Engineer: The target is a regulatory protein from the Terrabacteria group, possibly a single domain of it, and the binder is a 64-residue minibinder.

Target sequence: MMIKEENTVDVRPFAFAMSLIEGKWNMYILFWLWKREVMRYGELKRELGKITHKMLSTQLKHLENNNLIVRKEYPQVPPKVEYFLSPKGLTLMPVLESLCAWGKEHTTDKQQEETAAPSSQEKGTRFS

Starting binder: SPEAERLRERIRELLKLLAILYAELVEMIETGKASPEEIRSTIEKMKKAIQERERAKRELAALQ

Here is the predicted structure of the unmutated complex.
Amino acid sequence: MMIKEENTVDVRPFAFAMSLIEGKWNMYILFWLWKREVMRYGELKRELGKITHKMLSTQLKHLENNNLIVRKEYPQVPPKVEYFLSPKGLTLMPVLESLCAWGKEHTTDKQQEETAAPSSQEKGTRFS
Amino acid sequence: SPEAERLRERIRELLKLLAILYAELVEMIETGKASPEEIRSTIEKMKKAIQERERAKRELAALQ
């Protein structure tokens, strides 16, 4: 059970935090950057599997605009572009790990499959 | 208890380290002067400190 400061519940901070991480691909992107620390666009696309170029570009821009990740371009030939978690994004990760742990403890495999990202084509076993 | 106090002190020390690393990474991003290697190193240090602090917090909770 989570207890908010001053023994009252102010939902505005919660609503804000949720708006930053809504969408299945955003959390996958954040967890891959947490795992690998620094990644190029192609590496992210490969690890995420079935994500389209348009969706990955859109989600990366969303995360960048919310200051959860940084896009860094290095002046070299050819240009090198890397992505990594911002300081804000790094401090968010323990929160997301706890949420993931809670979800894992309280769901069945069927429920987890039903919440998987839509563009990820699942070939695994389904059961109900 | 002595174990709980050691964990509280460790948690405080790691928070201080994280504040320093946070400010360093912010500066690297804002100035654009850090090398890829310096950025990776700082991220790795922050990740390790975050993970260690979370572990200490879980250990402290288990004692209480």
């Amino acid at each position: 059970m989570m207890i908010k400061e001053e023994n009252t519940v102010d939902v505005r901070p919660f609503a804000f935090a949720m708006s930053l991480i809504e969408g299945k691909w955003n959390m996958y992107i954040l967890f891959w950057l947490w795992k690998r620390e620094v990644m190029r666009y192609g590496e992210l696309k490969r690890e995420l599997g079935k994500i389209t170029h348009k969706m990955l570009s859109t989600q990366l821009k969303h995360l960048e605009n919310n200051n959860l990740i940084v896009r860094k371009e290095y002046p070299q030939v050819p240009p090198k572009v890397e992505y990594f978690l911002s300081p804000k994004g790094l401090t968010l990760m323990p929160v997301l790990e706890s949420l993931c742990a809670w979800g894992k403890e309280h769901t069945t495999d069927k429920q987890q499959e039903e919440t998987a990202a839509p563009s990820s084509q699942e070939k695994g076993t389904r059961f109900s | 208890s002595p174990e709980a106090e050691r964990l509280r002190e460790r948690i405080r020390e790691l928070l201080k380290l994280l504040a320093i690393l946070y400010a360093e990474l912010v500066e690297m991003i804002e100035t654009g002067k850090a090398s890829p290697e310096e950025i990776r190193s700082t991220i790795e240090k922050m990740k390790k400190a975050i993970q260690e602090r979370e572990r200490a917090k879980r250990e402290l909770a288990a004692l209480q």

Where do they meet?

Analyst: The binder's two helices lie across a site made of helical residues such as Trp34, Pro87, Leu90 and Pro94, strand residues such as Tyr74, Glu82 and Phe84, and a loop carrying Glu37 and Val38. All structures and binding effects here are computed from modelled interfaces, not measured. Each variant is compared with its parent, the best design so far.

Engineer: In the binder's first helix, Ile29 rests against target Val70, Phe84 and Pro87. What does Ile29Lys do?

Analyst: It ranks far worse, and the parent stays. The prediction cannot place this binder reliably, so there are no new contacts to describe. A likely reason is that lysine brings a charge into a nonpolar patch, where it would lose contact with water and find no compensating partner.

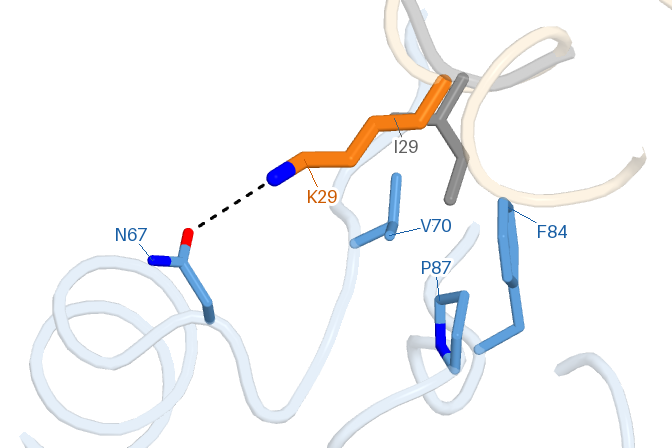
Ile29Lys, with the old side chain gray, the new one orange, and target Asn67, Val70, Phe84 and Pro87 blue. Each close-up shows one of several predicted models, with close polar atoms joined by dashes; the text goes by what most predictions agree on, which may be fewer bonds.

Engineer: Binder Pro36, early in the second helix, touches target Tyr74. How about Pro36Phe?

Analyst: That comes out far behind in the prediction. The ring reaches target Val38, Tyr74 and Glu82, and binder Ile39 gains contact with target Lys72. More contact need not mean a better fit: a bulky nonpolar ring may sit poorly beside the charged Glu82.

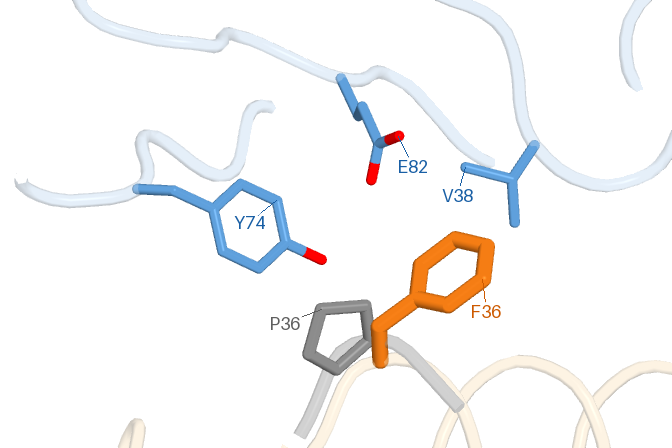
Pro36Phe beside target Val38, Tyr74 and Glu82.

Engineer: Further along that helix, Ile50 sits among target Trp34, Leu90 and Pro94. What happens with Ile50Val?

Analyst: The modelled interface deteriorates sharply, and no dependable arrangement of the complex emerges. Valine is only one carbon smaller, so perhaps this hydrophobic patch needs the reach of the longer side chain.

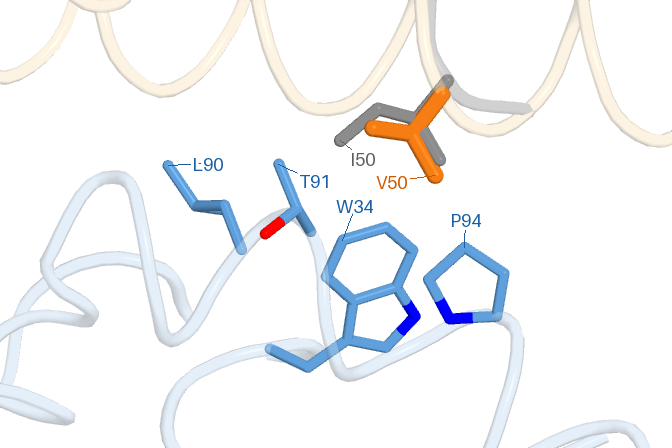
Ile50Val with target Trp34, Leu90, Thr91 and Pro94.

Engineer: And Ile50Tyr, facing the same target residues?

Analyst: It also ranks far worse, again with the binder's placement uncertain. Tyrosine may be too large, or its hydroxyl too polar, for the space. Together with valine, it suggests a narrow tolerance for size here.

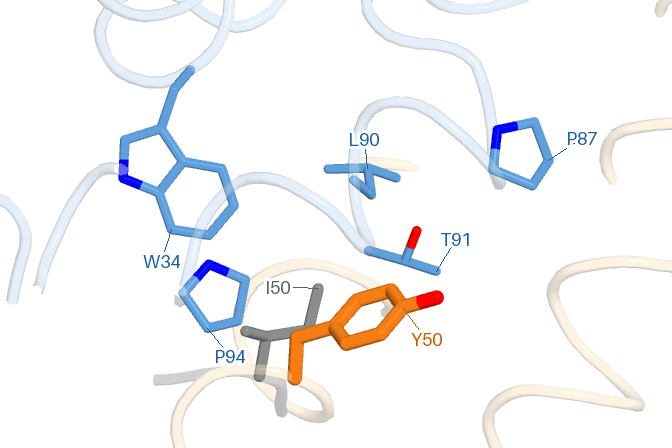
Ile50Tyr among target Trp34, Pro87, Leu90, Thr91 and Pro94.

Engineer: Leu15, in the binder's first helix, has no lasting contact with the target. How does Leu15Glu fare?

Analyst: It comes out ahead in the prediction and becomes the parent. Glu15 makes no steady contact either, but binder Arg40 gains a hydrogen bond to the backbone of target Arg36. The effect is presumably indirect, and the contacts do not show how it arises.

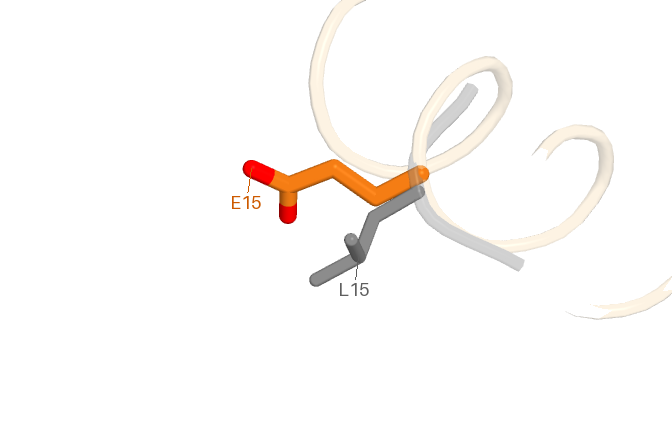
Leu15Glu, with no target residue near enough to draw.

Engineer: Binder Glu54, in the second helix, leans on target Pro94. What about Glu54Pro?

Analyst: The variant ranks worse, so Glu54 stays. Pro54 has no persistent contact with the target. Proline also lacks the backbone hydrogen that a helix uses for hydrogen bonding, so it may distort this stretch.

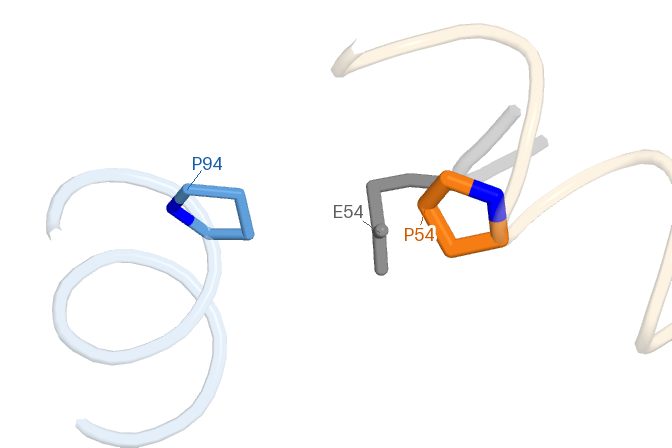
Glu54Pro near target Pro94.

Engineer: Tyr22, in the binder's first helix, lies against target Pro87 and Thr91. What follows from Tyr22Trp?

Analyst: The modelled interface deteriorates. Tryptophan keeps those contacts and adds target Lys88, but binder Val26 and Ile29 both lose touch with Pro87. The larger ring may prop the helix away from that proline.

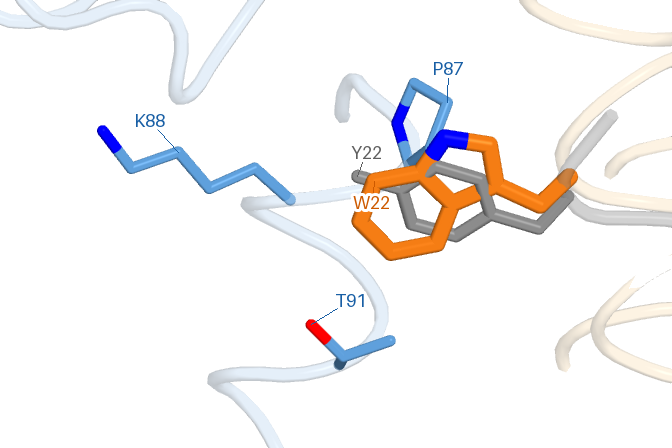
Tyr22Trp with target Pro87, Lys88 and Thr91.

Engineer: Take Val26Asn+Ile39Asn+Glu44Lys. In the parent, Val26 touches target Pro87, while on the second helix Ile39 touches target Phe84 and Glu44 lies against the like-charged target Glu37.

Analyst: The combination ranks better, and all three mutations are carried forward. Asn26 still meets Pro87, as binder Met46 now does too. Asn39 keeps the Phe84 contact and forms a hydrogen bond with target Tyr74, while Lys44 touches Glu37 without the like-charge pairing. The added bond and the relief of repulsion are both plausible reasons, but no mutation can be credited alone.

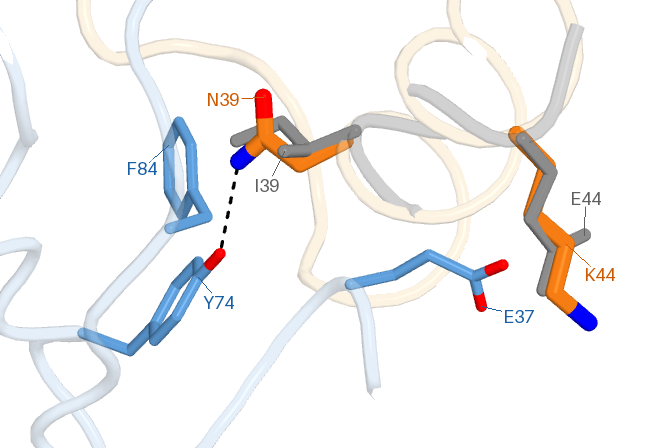
Ile39Asn+Glu44Lys alongside target Glu37, Tyr74 and Phe84.

Engineer: Back at binder Ile50, against target Trp34, Leu90 and Pro94, what does Ile50Leu give?

Analyst: It ranks about level with the parent, which is retained. Leucine holds the same contacts and also reaches target Thr91. It matches isoleucine in size and nonpolar character, which appear to matter more here than where the side chain branches.

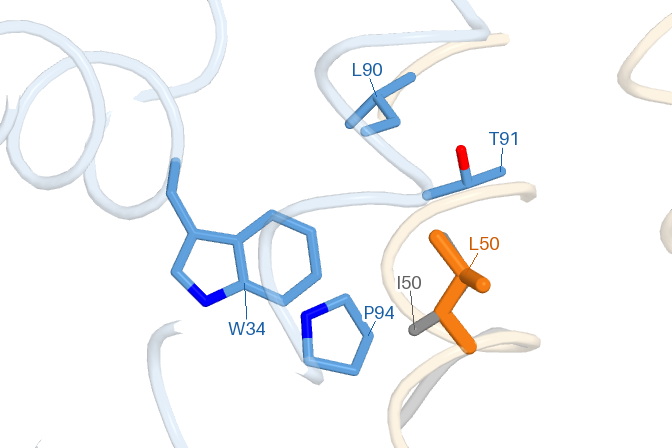
Ile50Leu amid target Trp34, Leu90, Thr91 and Pro94.

Engineer: Binder Pro36 still rests on target Tyr74. How does Pro36Ser compare?

Analyst: The modelled interface improves, making this the new parent. Serine stays against Tyr74 and adds a hydrogen bond to target Glu82. Its small hydroxyl probably gives the carboxylate a partner without crowding it, which phenylalanine could not do.

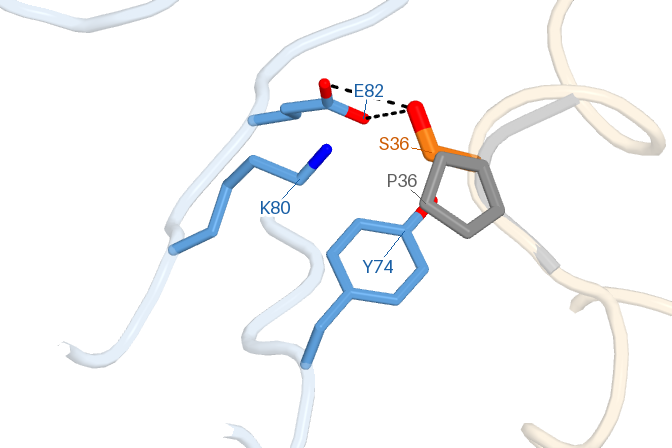
Pro36Ser next to target Tyr74, Lys80 and Glu82.

Engineer: Consider Tyr22Gln+Ala34Leu+Ile43Val. Binder Tyr22 contacts target Pro87 and Thr91, Ala34 in the binder's loop only grazes target Lys72 and Tyr74, and Ile43 in its second helix meets target Glu37, Phe84 and Leu90.

Analyst: This set comes out behind in the prediction. Gln22 keeps Pro87 but loses Thr91, Val43 loses Leu90, and Leu34 remains at the fringe. Binder Asn26 and Ile29 also come away from Pro87. Thinner packing along that target helix could explain the result, though the mutations' separate shares are unknown.

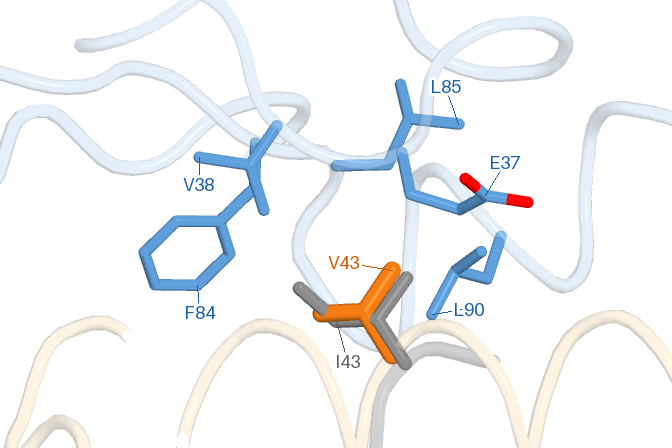
Ile43Val with target Glu37, Val38, Phe84, Leu85 and Leu90.

Engineer: What about Ile43Thr alone, starting from those same contacts with target Glu37, Phe84 and Leu90?

Analyst: The ranking is essentially unchanged, and the parent keeps Ile43. Threonine holds Glu37 and Leu90 while giving up Phe84, so a smaller, more polar residue is tolerated. The Leu90 contact may matter more, but the valine variant carries other mutations and cannot settle that.

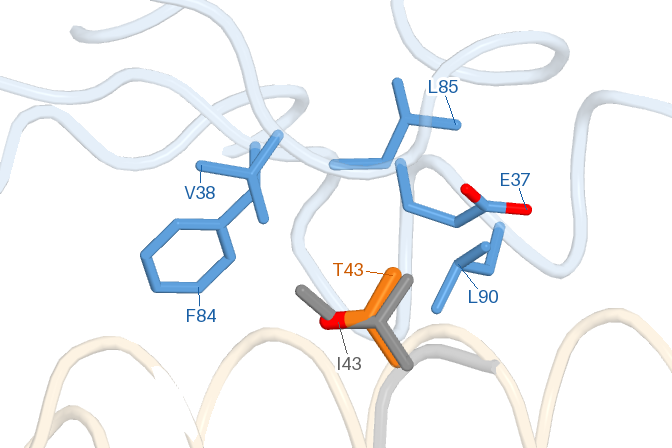
Ile43Thr with target Glu37, Val38, Phe84, Leu85 and Leu90.

Engineer: How does Tyr22Phe+Asn26Gly+Ala34Leu do? In the parent, Tyr22 lies on target Pro87 and Thr91, Asn26 also meets Pro87, and Ala34 skims target Lys72 and Tyr74.

Analyst: It falls far behind in the prediction. Phe22 retains only Thr91, Gly26 scarcely reaches Pro87, and Leu34 just brushes Tyr74. Uncovering Pro87 is a likely cost, and glycine may also loosen the binder's helix, but the effects cannot be separated.

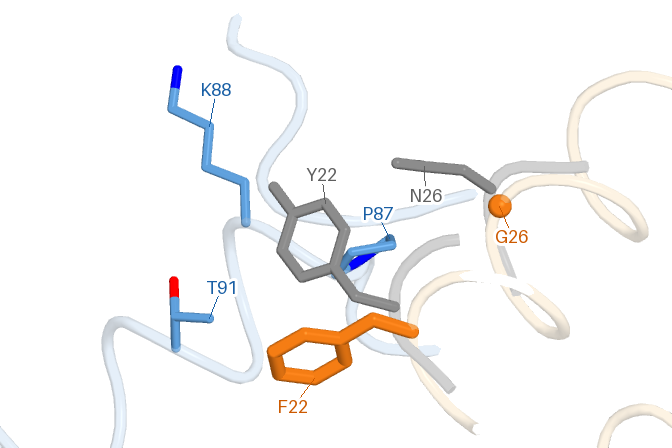
Tyr22Phe+Asn26Gly opposite target Pro87, Lys88 and Thr91.

Engineer: Binder Ser36 touches target Tyr74 and hydrogen-bonds to target Glu82. What is the effect of Ser36Tyr?

Analyst: It ranks worse. Tyrosine lies against target Val38 and Glu82 without serine's hydrogen bond, and binder Asn39 loses its bond to Tyr74, although binder Tyr22 gains contact with target Lys88. As with phenylalanine, an aromatic ring seems too bulky for this polar corner.

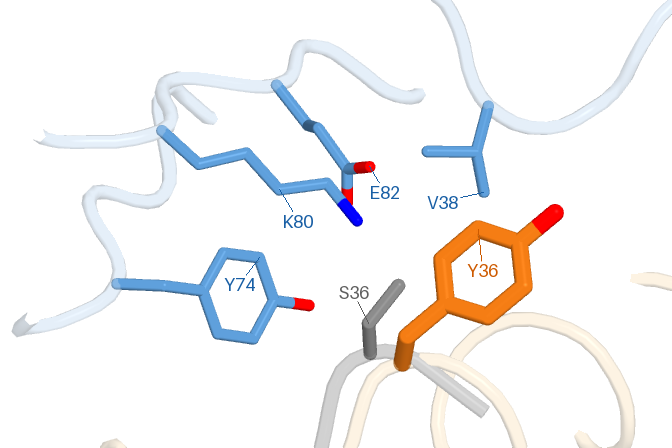
Ser36Tyr beside target Val38, Tyr74, Lys80 and Glu82.

Engineer: Lys57, late in the binder's second helix, makes no consistent target contact. And Lys57Ile?

Analyst: It comes out roughly even in the prediction and is not adopted. Isoleucine does not engage the target either, as expected for a position outside the interface.

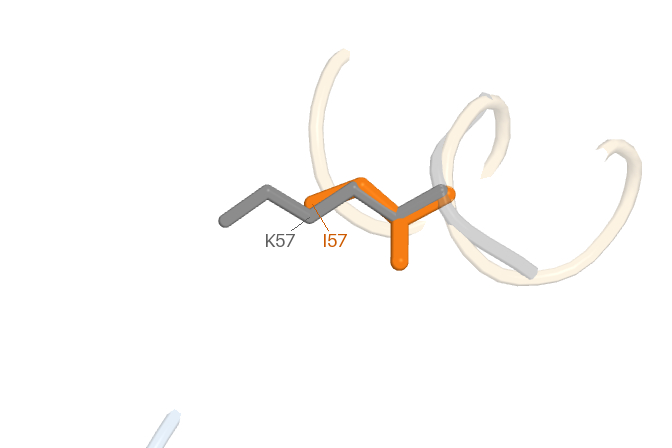
Lys57Ile, with no target residue within drawing range.

Engineer: What of Asn26Val+Ser36Glu+Lys47Arg? Binder Asn26 meets target Pro87, and binder Ser36 meets target Tyr74 and Glu82. Lys47, in the second helix, lies along target Trp34, hydrogen-bonds to the backbones of target Trp34 and Lys35, and forms a salt bridge with target Glu37.

Analyst: The modelled interface deteriorates, and the parent stands. Val26 keeps Pro87. Glu36 gains a backbone hydrogen bond with Tyr74 and a salt bridge to target Lys80, but puts its negative charge beside Glu82. Arg47 keeps Trp34 and the salt bridge while losing the bond to Lys35. Elsewhere, the backbone of binder Ala34 bonds to target Lys72, and binder Arg40 pairs with Glu37. The repulsion and lost bonds may outweigh these gains, though no single mutation can be blamed.

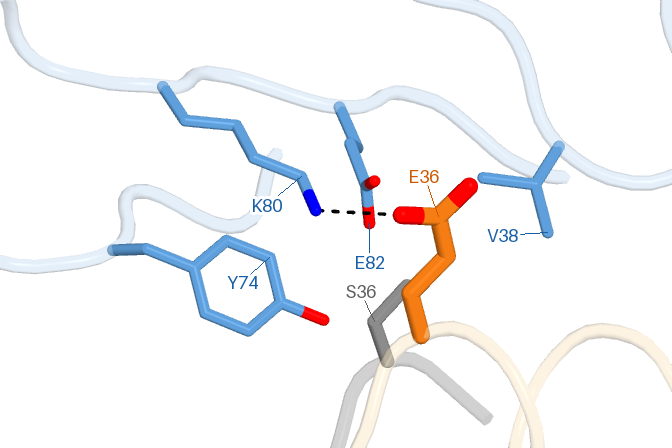
Ser36Glu near target Val38, Tyr74, Lys80 and Glu82.

Engineer: Which design ranks best overall?

Analyst: The one carrying Leu15Glu+Val26Asn+Pro36Ser+Ile39Asn+Glu44Lys. It ranks far better than the start, and its interface is predicted with confidence.

Final binder: SPEAERLRERIRELEKLLAILYAELNEMIETGKASSEENRSTIKKMKKAIQERERAKRELAALQ

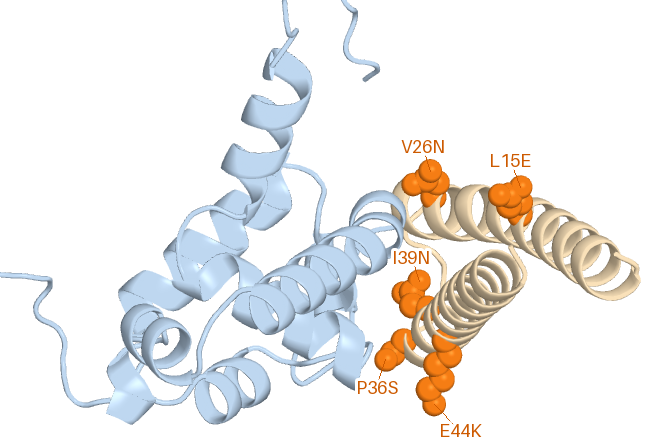
The final complex, with the target pale blue, the binder pale orange, and side chains that differ from the start as orange spheres.

Engineer: So what does this target want from a binder?

Analyst: The predictions favor close nonpolar packing bordered by well-matched polar groups. Binder Tyr22, Leu25, Asn26, Ile29 and Met46 cover target Pro87, with Ile29 also reaching target Val70 and Phe84. Binder Ile43, Met46 and Ile50 gather around target Leu90. Position 50 does best with isoleucine or leucine, whereas position 43 accepts threonine.

Around that core, they favor a small hydrogen-bond donor at binder position 36, facing target Glu82. The best design also has Asn39 bonding to target Tyr74, Arg40 and Lys47 bonding to the target backbone, and Lys44 and Lys47 beside the acidic target Glu37.

They disfavor lysine at binder position 29, aromatic rings at 36, valine or tyrosine at 50, tryptophan at 22 and proline at 54. With less certainty, since the evidence comes largely from combined mutations, they also argue against uncovering target Pro87 or placing acidic side chains next to target Glu37 and Glu82.